# Editing a minibinder against a Spirochaetota cytosolic protein

How can helices grip a surface that mixes charged side chains, aromatic rings and exposed backbone? This site, on the strands and loops of a cytosolic protein from Spirochaetota, poses that problem, because polar groups that lose contact with water need new partners.

Target sequence: MEDLMGERGEVYSDKLFTNSDRTYFFNVKENRKGDYFLNIVESKRNVNGDFERHSVFVYEENIDEFESNLLKAISVIKKKVTGNLVKKGEYHNDRRS

Starting binder: SPESEEENRRAIPELLRRVRDLKQDVDDLLDDDPDLIPHVNSLQSAEANLESAAAGEAEDPRDTIRKARRLLRRTAAVVAAARQ

The predicted pose of the binder on its target:
């Protein structure tokens, strides 16, 4: 469930739950200067239960080129997955299927 | 100790507030100082771990609190210096 409630400069937030201990957050934030930026957070829960988070920041002036480059990289993955790459989780979480 | 555990549970909401405040401060400074990115990572990790501790899901909430306090001191000094 997404909403705008966490809002110390946060304009938008959404998340991707995986079948592993990782969650990805897709945030749009606004700093006090009025700049908008994309904040992607990788959140990994370690075996001891602690979270380790890493962020990427992309400012609005770079967002079009970032999108273009990201989609190209994703395209490569999609080609290989169609051919032979297996992802953990719902695709082949059951090795007998 | 039970007194220590109760003190720790009472501390978590305030620590979360302080972590979130510093995250906002760093967000305001990042454009000019990308060397602050490791500090963002640490603050986001501390926030997640404090939230887990508040939910009773941390294996060692005392360690979580101790780490958060140390991080807040160190990061507040960095932010204060960057604002000059």
């Amino acid at each position: 469930m997404e909403d705008l409630m966490g809002e110390r400069g946060e304009v938008y937030s959404d998340k991707l739950f995986t079948n592993s201990d990782r969650t990805y957050f897709f945030n749009v934030k606004e700093n006090r200067k009025g700049d908008y930026f994309l904040n992607i957070v990788e959140s990994k829960r370690n075996v001891n239960g602690d979270f380790e988070r890493h962020s990427v920041f992309v400012y609005e002036e770079n967002i079009d080129e970032f999108e273009s480059n990201l989609l190209k990289a994703i395209s490569v993955i999609k080609k290989k997955v169609t051919g032979n790459l297996v992802k953990k989780g719902e695709y082949h979480n059951d090795r007998r299927s | 100790s039970p007194e220590s555990e109760e003190e720790n549970r009472r501390a978590i909401p305030e620590l979360l507030r302080r972590v979130r405040d510093l995250k906002q401060d760093v967000d305001d400074l990042l454009d000019d100082d990308p060397d602050l990115i490791p500090h963002v990572n640490s603050l986001q990790s501390a926030e997640a771990n404090l939230e887990s501790a508040a939910a009773g899901e941390a294996e060692d909430p005392r360690d979580t609190i101790r780490k958060a306090r140390r991080l807040l001191r160190r990061t507040a000094a960095v932010v204060a210096a960057a604002r000059q």

All structures and binding outcomes here are computational estimates, and none has been measured. Each variant edits the binder and is compared with the parent, the best design so far. Its edits carry forward only if it outperforms that parent.

## D27W

Binder Asp27, in helix 1, forms a salt bridge with target Lys29 and rests against Phe37. What does tryptophan do here?

Result: The variant underperforms in silico. No reliable bound arrangement emerges, so the lost charge pair is only a possible cause.

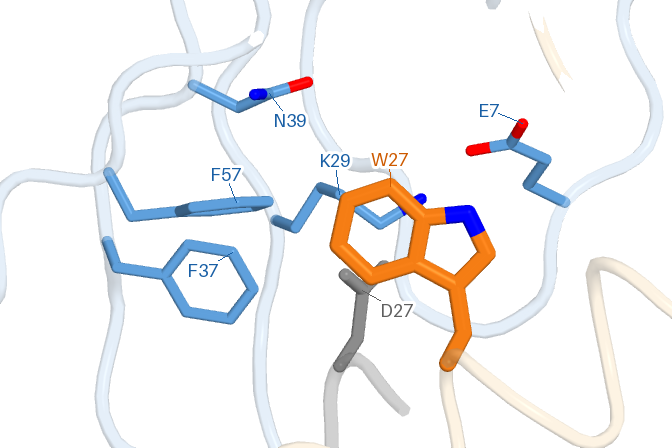
D27W near target Lys29 and Phe37, with the old side chain gray, the new one orange and target residues blue. Only one of the repeated predictions is pictured each time, with dashes for its possible hydrogen bonds; the text follows the consensus of the predictions, so the two can differ.

## Q44M

In helix 2, binder Gln44 lies against target Val41 and Arg53 and hydrogen-bonds to Ser55. How does methionine compare?

Result: It matches the parent in silico. Met44 keeps the packing without the hydrogen bond, suggesting that this bond is dispensable.

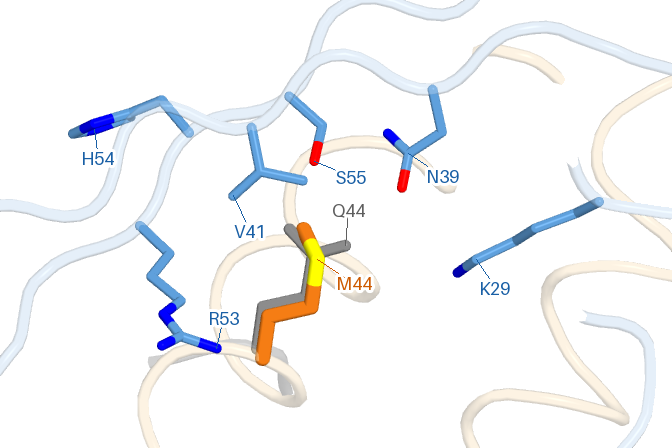
Q44M beside target Val41, Arg53 and Ser55.

## I37R and E59F

Binder Ile37, in helix 2, touches target Phe57, while binder Glu59, in a loop, touches target Asn48. What happens with arginine and phenylalanine, respectively?

Result: The pair underperforms in silico and cannot be placed confidently. A charge beside Phe57 may be costly, but either edit could be responsible.

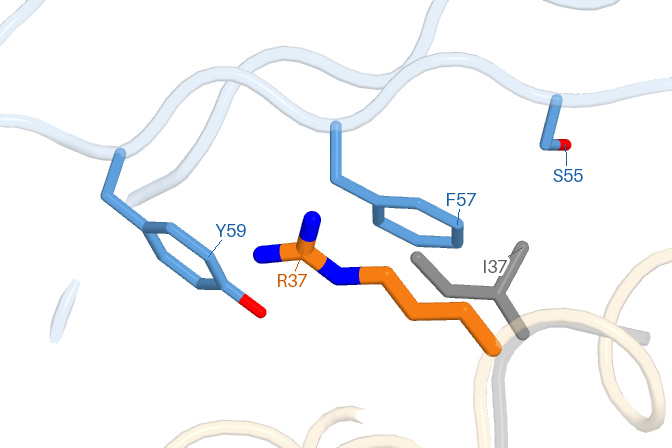
I37R near target Phe57 and Tyr59.

## Q44D and N49W

Binder Gln44 contacts target Val41, Arg53 and Ser55. Farther along helix 2, Asn49 touches target Asp50 and Phe51, hydrogen-bonding to the latter's backbone. How do aspartate and tryptophan fare?

Result: They underperform by a wide margin in silico. With the binding geometry uncertain, contacts cannot explain the loss.

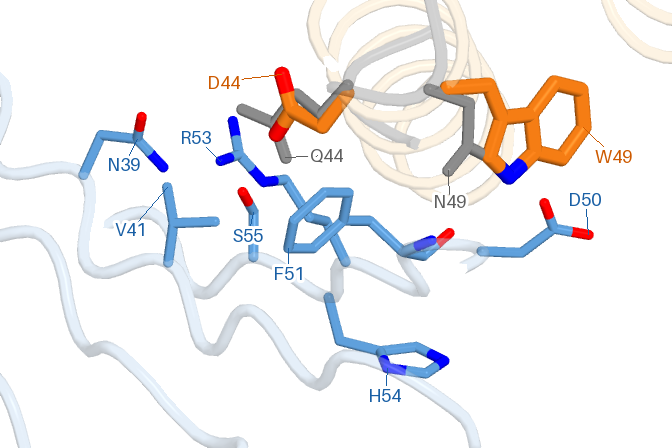
Q44D and N49W overlaid on the parent's pose, near target Val41, Asp50, Phe51 and Arg53.

## Q44L and R83D

Leucine replaces binder Gln44 beside target Val41 and Arg53. Aspartate replaces binder Arg83, in helix 3, near the similarly charged target Arg32. What follows?

Result: Performance is about unchanged in silico. Leu44 retains the packing and Asp83 forms a salt bridge with Arg32, so a new charge pair need not bring a net gain.

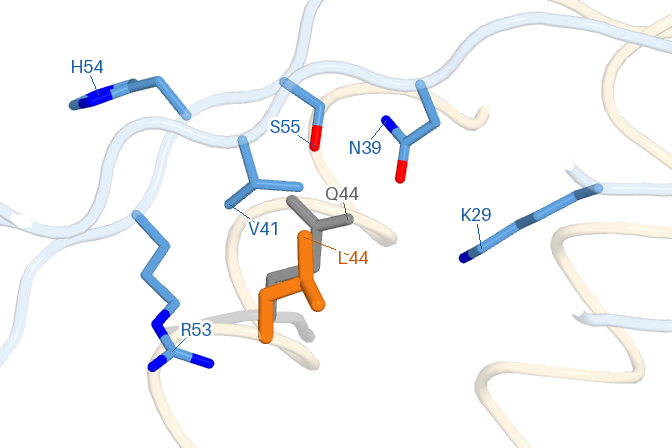
Q44L beside target Val41, Arg53 and Ser55.

## I37Y and V40D

Binder Ile37 and Val40, both in helix 2, meet target Phe57. What if they become tyrosine and aspartate?

Result: In silico, the variant greatly underperforms, yielding no dependable pose. Burying a carboxylate against the ring is a plausible penalty, though the tyrosine may contribute.

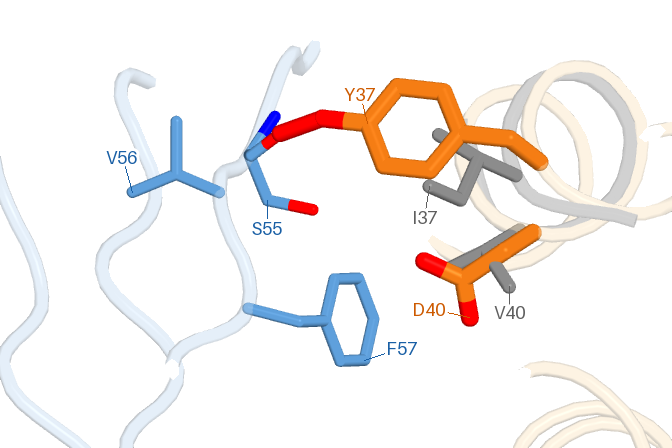
I37Y and V40D near target Val56 and Phe57.

## Q24Y

Binder Gln24, in helix 1, only grazes target Arg8, Gly9 and Glu30. What difference does tyrosine make?

Result: This variant greatly outperforms in silico and becomes the parent. Tyr24 settles against target Arg8, Gly9 and Arg32. Its broad ring probably fills unused space and offers the arginines a flat surface.

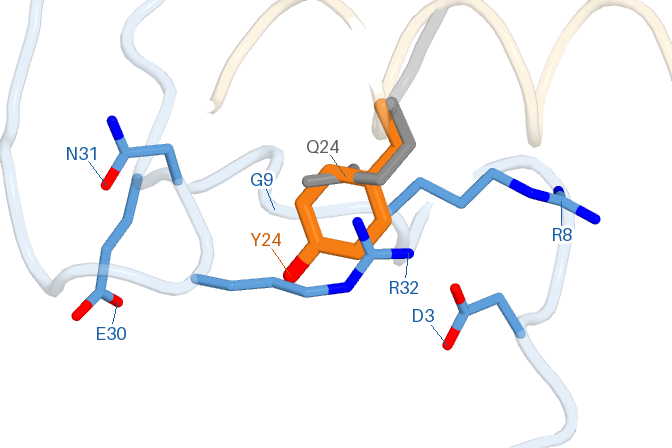
Q24Y among target Arg8, Gly9 and Arg32.

## R20K and V40L

Binder Arg20, in helix 1, touches target Met5 and Arg8, and binder Val40 touches target Phe57. Do lysine and leucine alter the prediction?

Result: The variant stays level in silico. Lys20 keeps only the Arg8 contact, and Leu40 still meets Phe57. Binder Glu59 gains contact with target Asn48, while binder Lys67 loses a salt bridge to target Asp50. Both edits apparently preserve enough of the original chemistry.

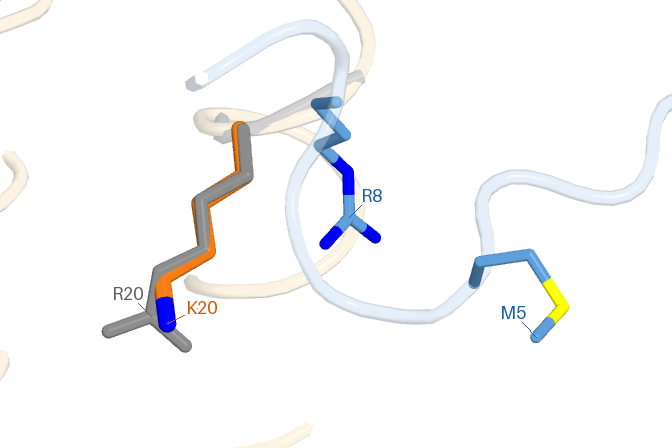
R20K beside target Met5 and Arg8.

## Y24W

Binder Tyr24 covers target Arg8, Gly9 and Arg32. How does tryptophan's larger ring system compare?

Result: The two perform similarly in silico, so tyrosine stays. Trp24 contacts both arginines and adds a backbone hydrogen bond to Arg32, but the Gly9 contact and binder Lys67's salt bridge disappear. Either aromatic seems suitable.

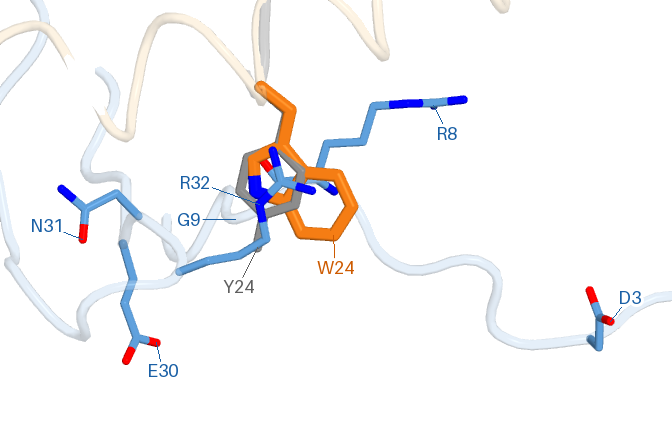
Y24W among target Arg8, Gly9 and Arg32.

## D25W

Binder Asp25, in helix 1, makes a salt bridge with target Arg32. What happens when tryptophan takes its place?

Result: The edit underperforms in silico. Trp25 leans on Arg32, but that packing apparently fails to repay the lost charge attraction.

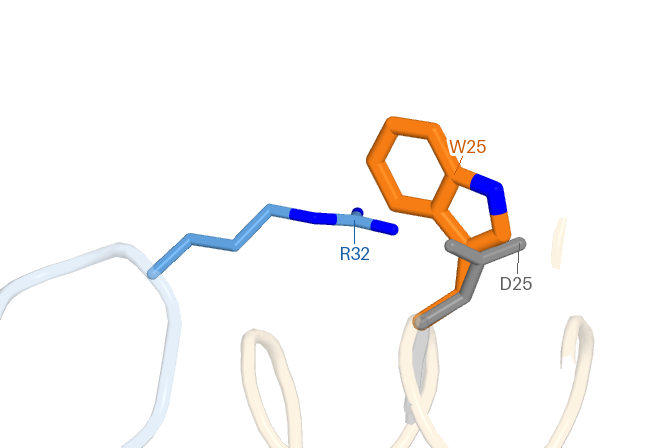
D25W beside target Arg32.

## D28Q and V40M

Binder Asp28, in helix 1, packs and forms a salt bridge with target Arg32, with backbone-mediated hydrogen bonds to Arg32 and Lys33. Binder Val40 meets target Phe57. How do glutamine and methionine fare?

Result: Together they roughly equal the parent in silico. Gln28 loses the salt bridge and Lys33 bond, but touches target Asn31 and Arg32 and still bonds to Arg32's backbone. Met40 meets Phe57, and binder Asp27 gains packing against target Lys29. The added packing may offset the losses.

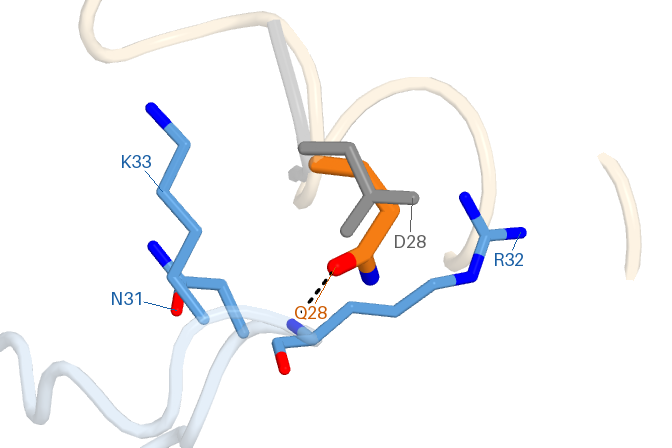
D28Q alongside target Asn31, Arg32 and Lys33.

## N41A

Binder Asn41, in helix 2, touches target Arg53 and His54 and hydrogen-bonds to Ser55's backbone. What does shortening it to alanine do?

Result: The variant underperforms severely in silico. Ala41 hardly reaches those residues, and binder Gln44 loses contact with target Val41. The amide probably anchors helix 2 to the target strand.

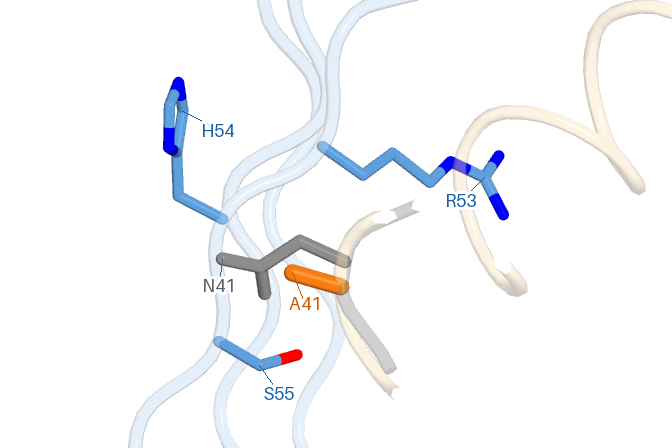
N41A facing target Arg53, His54 and Ser55.

## Y24M and S45T

Binder Tyr24 lies against target Arg8, Gly9 and Arg32, while Ser45, in binder helix 2, hydrogen-bonds to target Arg53's backbone. What comes of methionine and threonine?

Result: This combination underperforms heavily in silico. Thr45 keeps the bond, but Met24 misses Gly9, and binder Asp21 and Lys67 lose their salt bridges. Since Trp24 also misses Gly9, losing the ring is a likelier cause, although threonine's effect is not isolated.

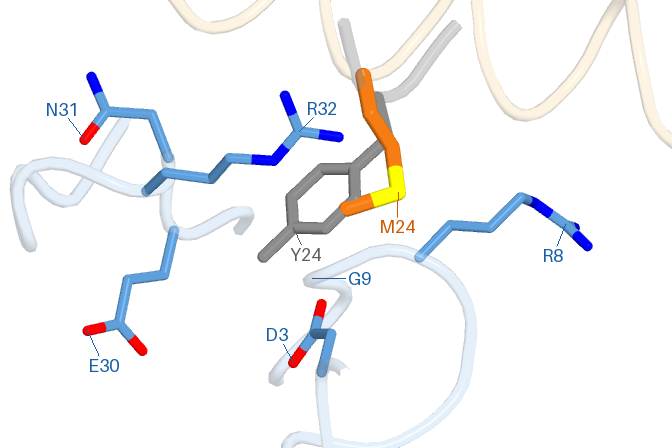
Y24M among target Arg8, Gly9 and Arg32.

## D27T

In this parent, binder Asp27 pairs with target Lys29, touches Phe37 and makes a backbone hydrogen bond to Asn31. How does neutral threonine compare?

Result: Threonine underperforms in silico. Only the Phe37 contact survives, suggesting that the polar interactions matter.

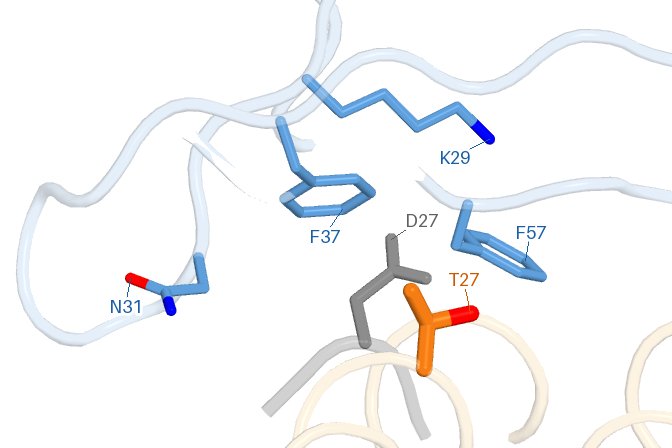
D27T near target Lys29, Asn31 and Phe37.

## D27P

What if proline replaces binder Asp27, the partner of target Lys29, Asn31 and Phe37?

Result: In silico, it underperforms by a large margin. Pro27 touches target Phe37 and Phe57 and makes a backbone hydrogen bond to Tyr59, but the Lys29 pairing is gone. Binder Asp28 loses its packing and salt bridge with target Arg32, binder Ile37 leaves Phe57, and binder Glu47 nears the like-charged target Glu7. Proline may distort helix 1 and shift the interface.

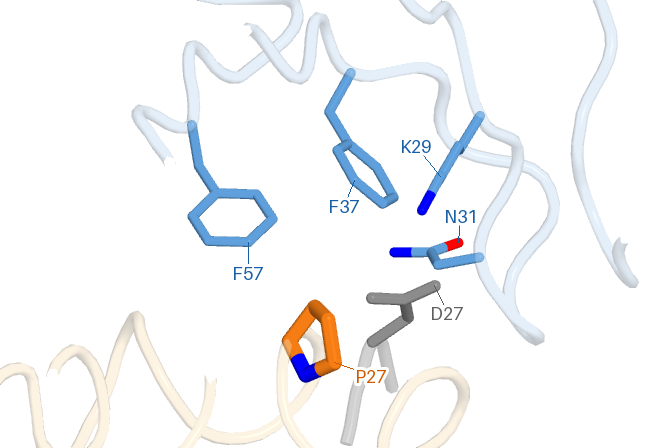
D27P near target Lys29, Phe37 and Phe57.

## D21Q and N49W

Binder Asp21, in helix 1, forms a salt bridge with target Arg8, and binder Asn49 contacts target Asp50 and Phe51. What do glutamine and tryptophan change?

Result: The pair markedly underperforms in silico. Gln21 only brushes target Arg8 and Arg32, while Trp49 retains the packing and backbone bond. The lost bridge may matter, but so may tryptophan's bulk, since both variants containing N49W fall far behind.

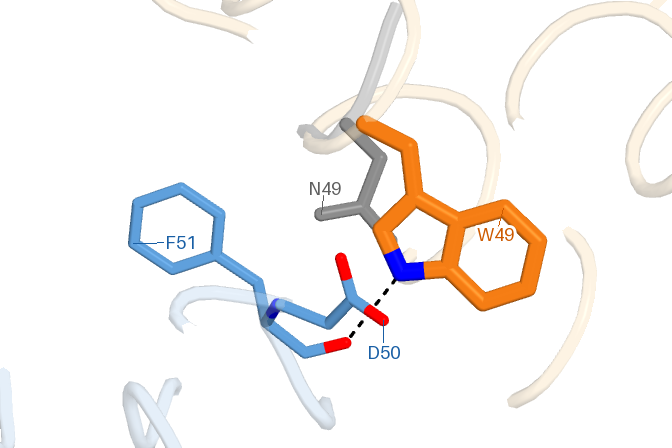
N49W beside target Asp50 and Phe51.

## R20W and D27W

Binder Arg20 touches target Met5 and Arg8, and binder Asp27 engages target Lys29, Asn31 and Phe37. How does tryptophan at both positions fare?

Result: The variant greatly underperforms in silico. Trp20 finds no consistent partner, and Trp27 lies against target Lys29, Phe37 and Phe57 without a salt bridge. Binder Gln44 and Lys67 also lose contacts. This fits a preference for aspartate at 27, though R20W may share responsibility.

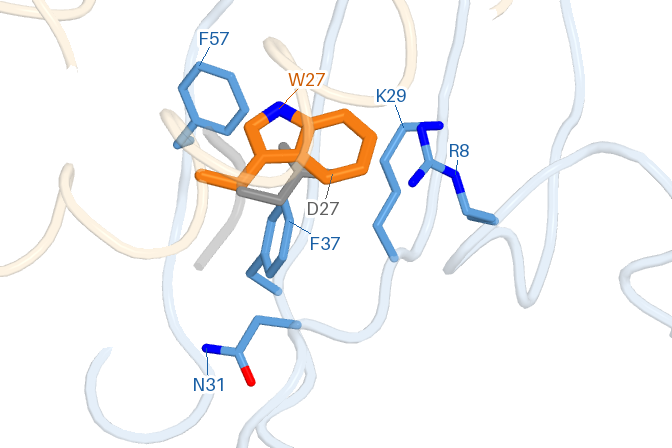
D27W near target Lys29, Phe37 and Phe57.

## D31R and V40A

Binder Asp31, in helix 1, contacts target Tyr59 through packing and a backbone hydrogen bond, close to the acidic target residues Asp35 and Glu61. Binder Val40 meets target Phe57. What happens with arginine and alanine?

Result: The variant outperforms in silico, and both edits are kept. Arg31 forms salt bridges with Asp35 and Glu61 while preserving the Tyr59 contacts, and Ala40 still reaches Phe57. Turning repulsion into attraction is a plausible explanation, but neither edit is tested alone.

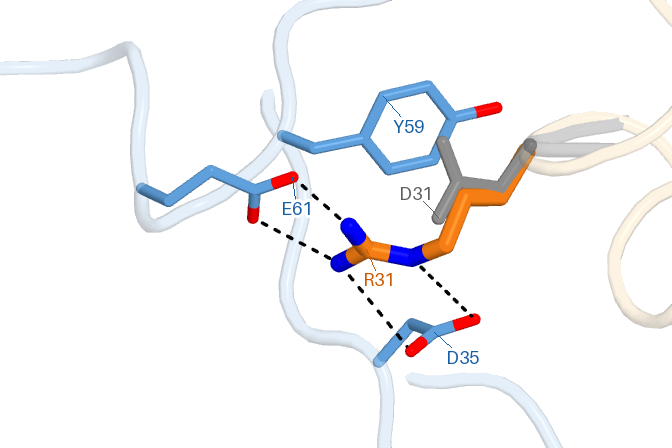
D31R among target Asp35, Tyr59 and Glu61.

## What the target wants

The best design carries Q24Y, D31R and V40A, and it far outperforms the starting binder in silico.

Its sequence: SPESEEENRRAIPELLRRVRDLKYDVDDLLRDDPDLIPHANSLQSAEANLESAAAGEAEDPRDTIRKARRLLRRTAAVVAAARQ

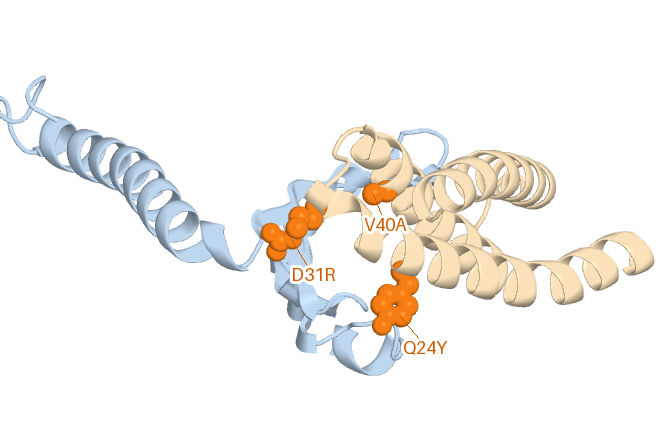
The whole complex, with the target pale blue, the binder pale orange and the Q24Y, D31R and V40A side chains as orange spheres.

On binder helix 1, the predictions favor an aromatic ring at 24, against target Arg8 and Arg32. They also favor locally matched charges: binder Asp25 with target Arg32, and binder Asp27 with target Lys29. Paired edits give less direct support for binder Asp21 near target Arg8, and for binder Arg31 near target Asp35 and Glu61.

On helix 2, they favor keeping Asn41 bonded to the target backbone, which binder Ser45 and Asn49 also engage. Binder position 44 accepts glutamine, methionine or leucine, and position 40 appears to accept nonpolar side chains of several sizes against target Phe57.

The predictions argue against proline at binder position 27 and against trading the salt bridges at 25 or 27 for bulk. More tentatively, they disfavor tryptophan at 49 and charged side chains facing target Phe57.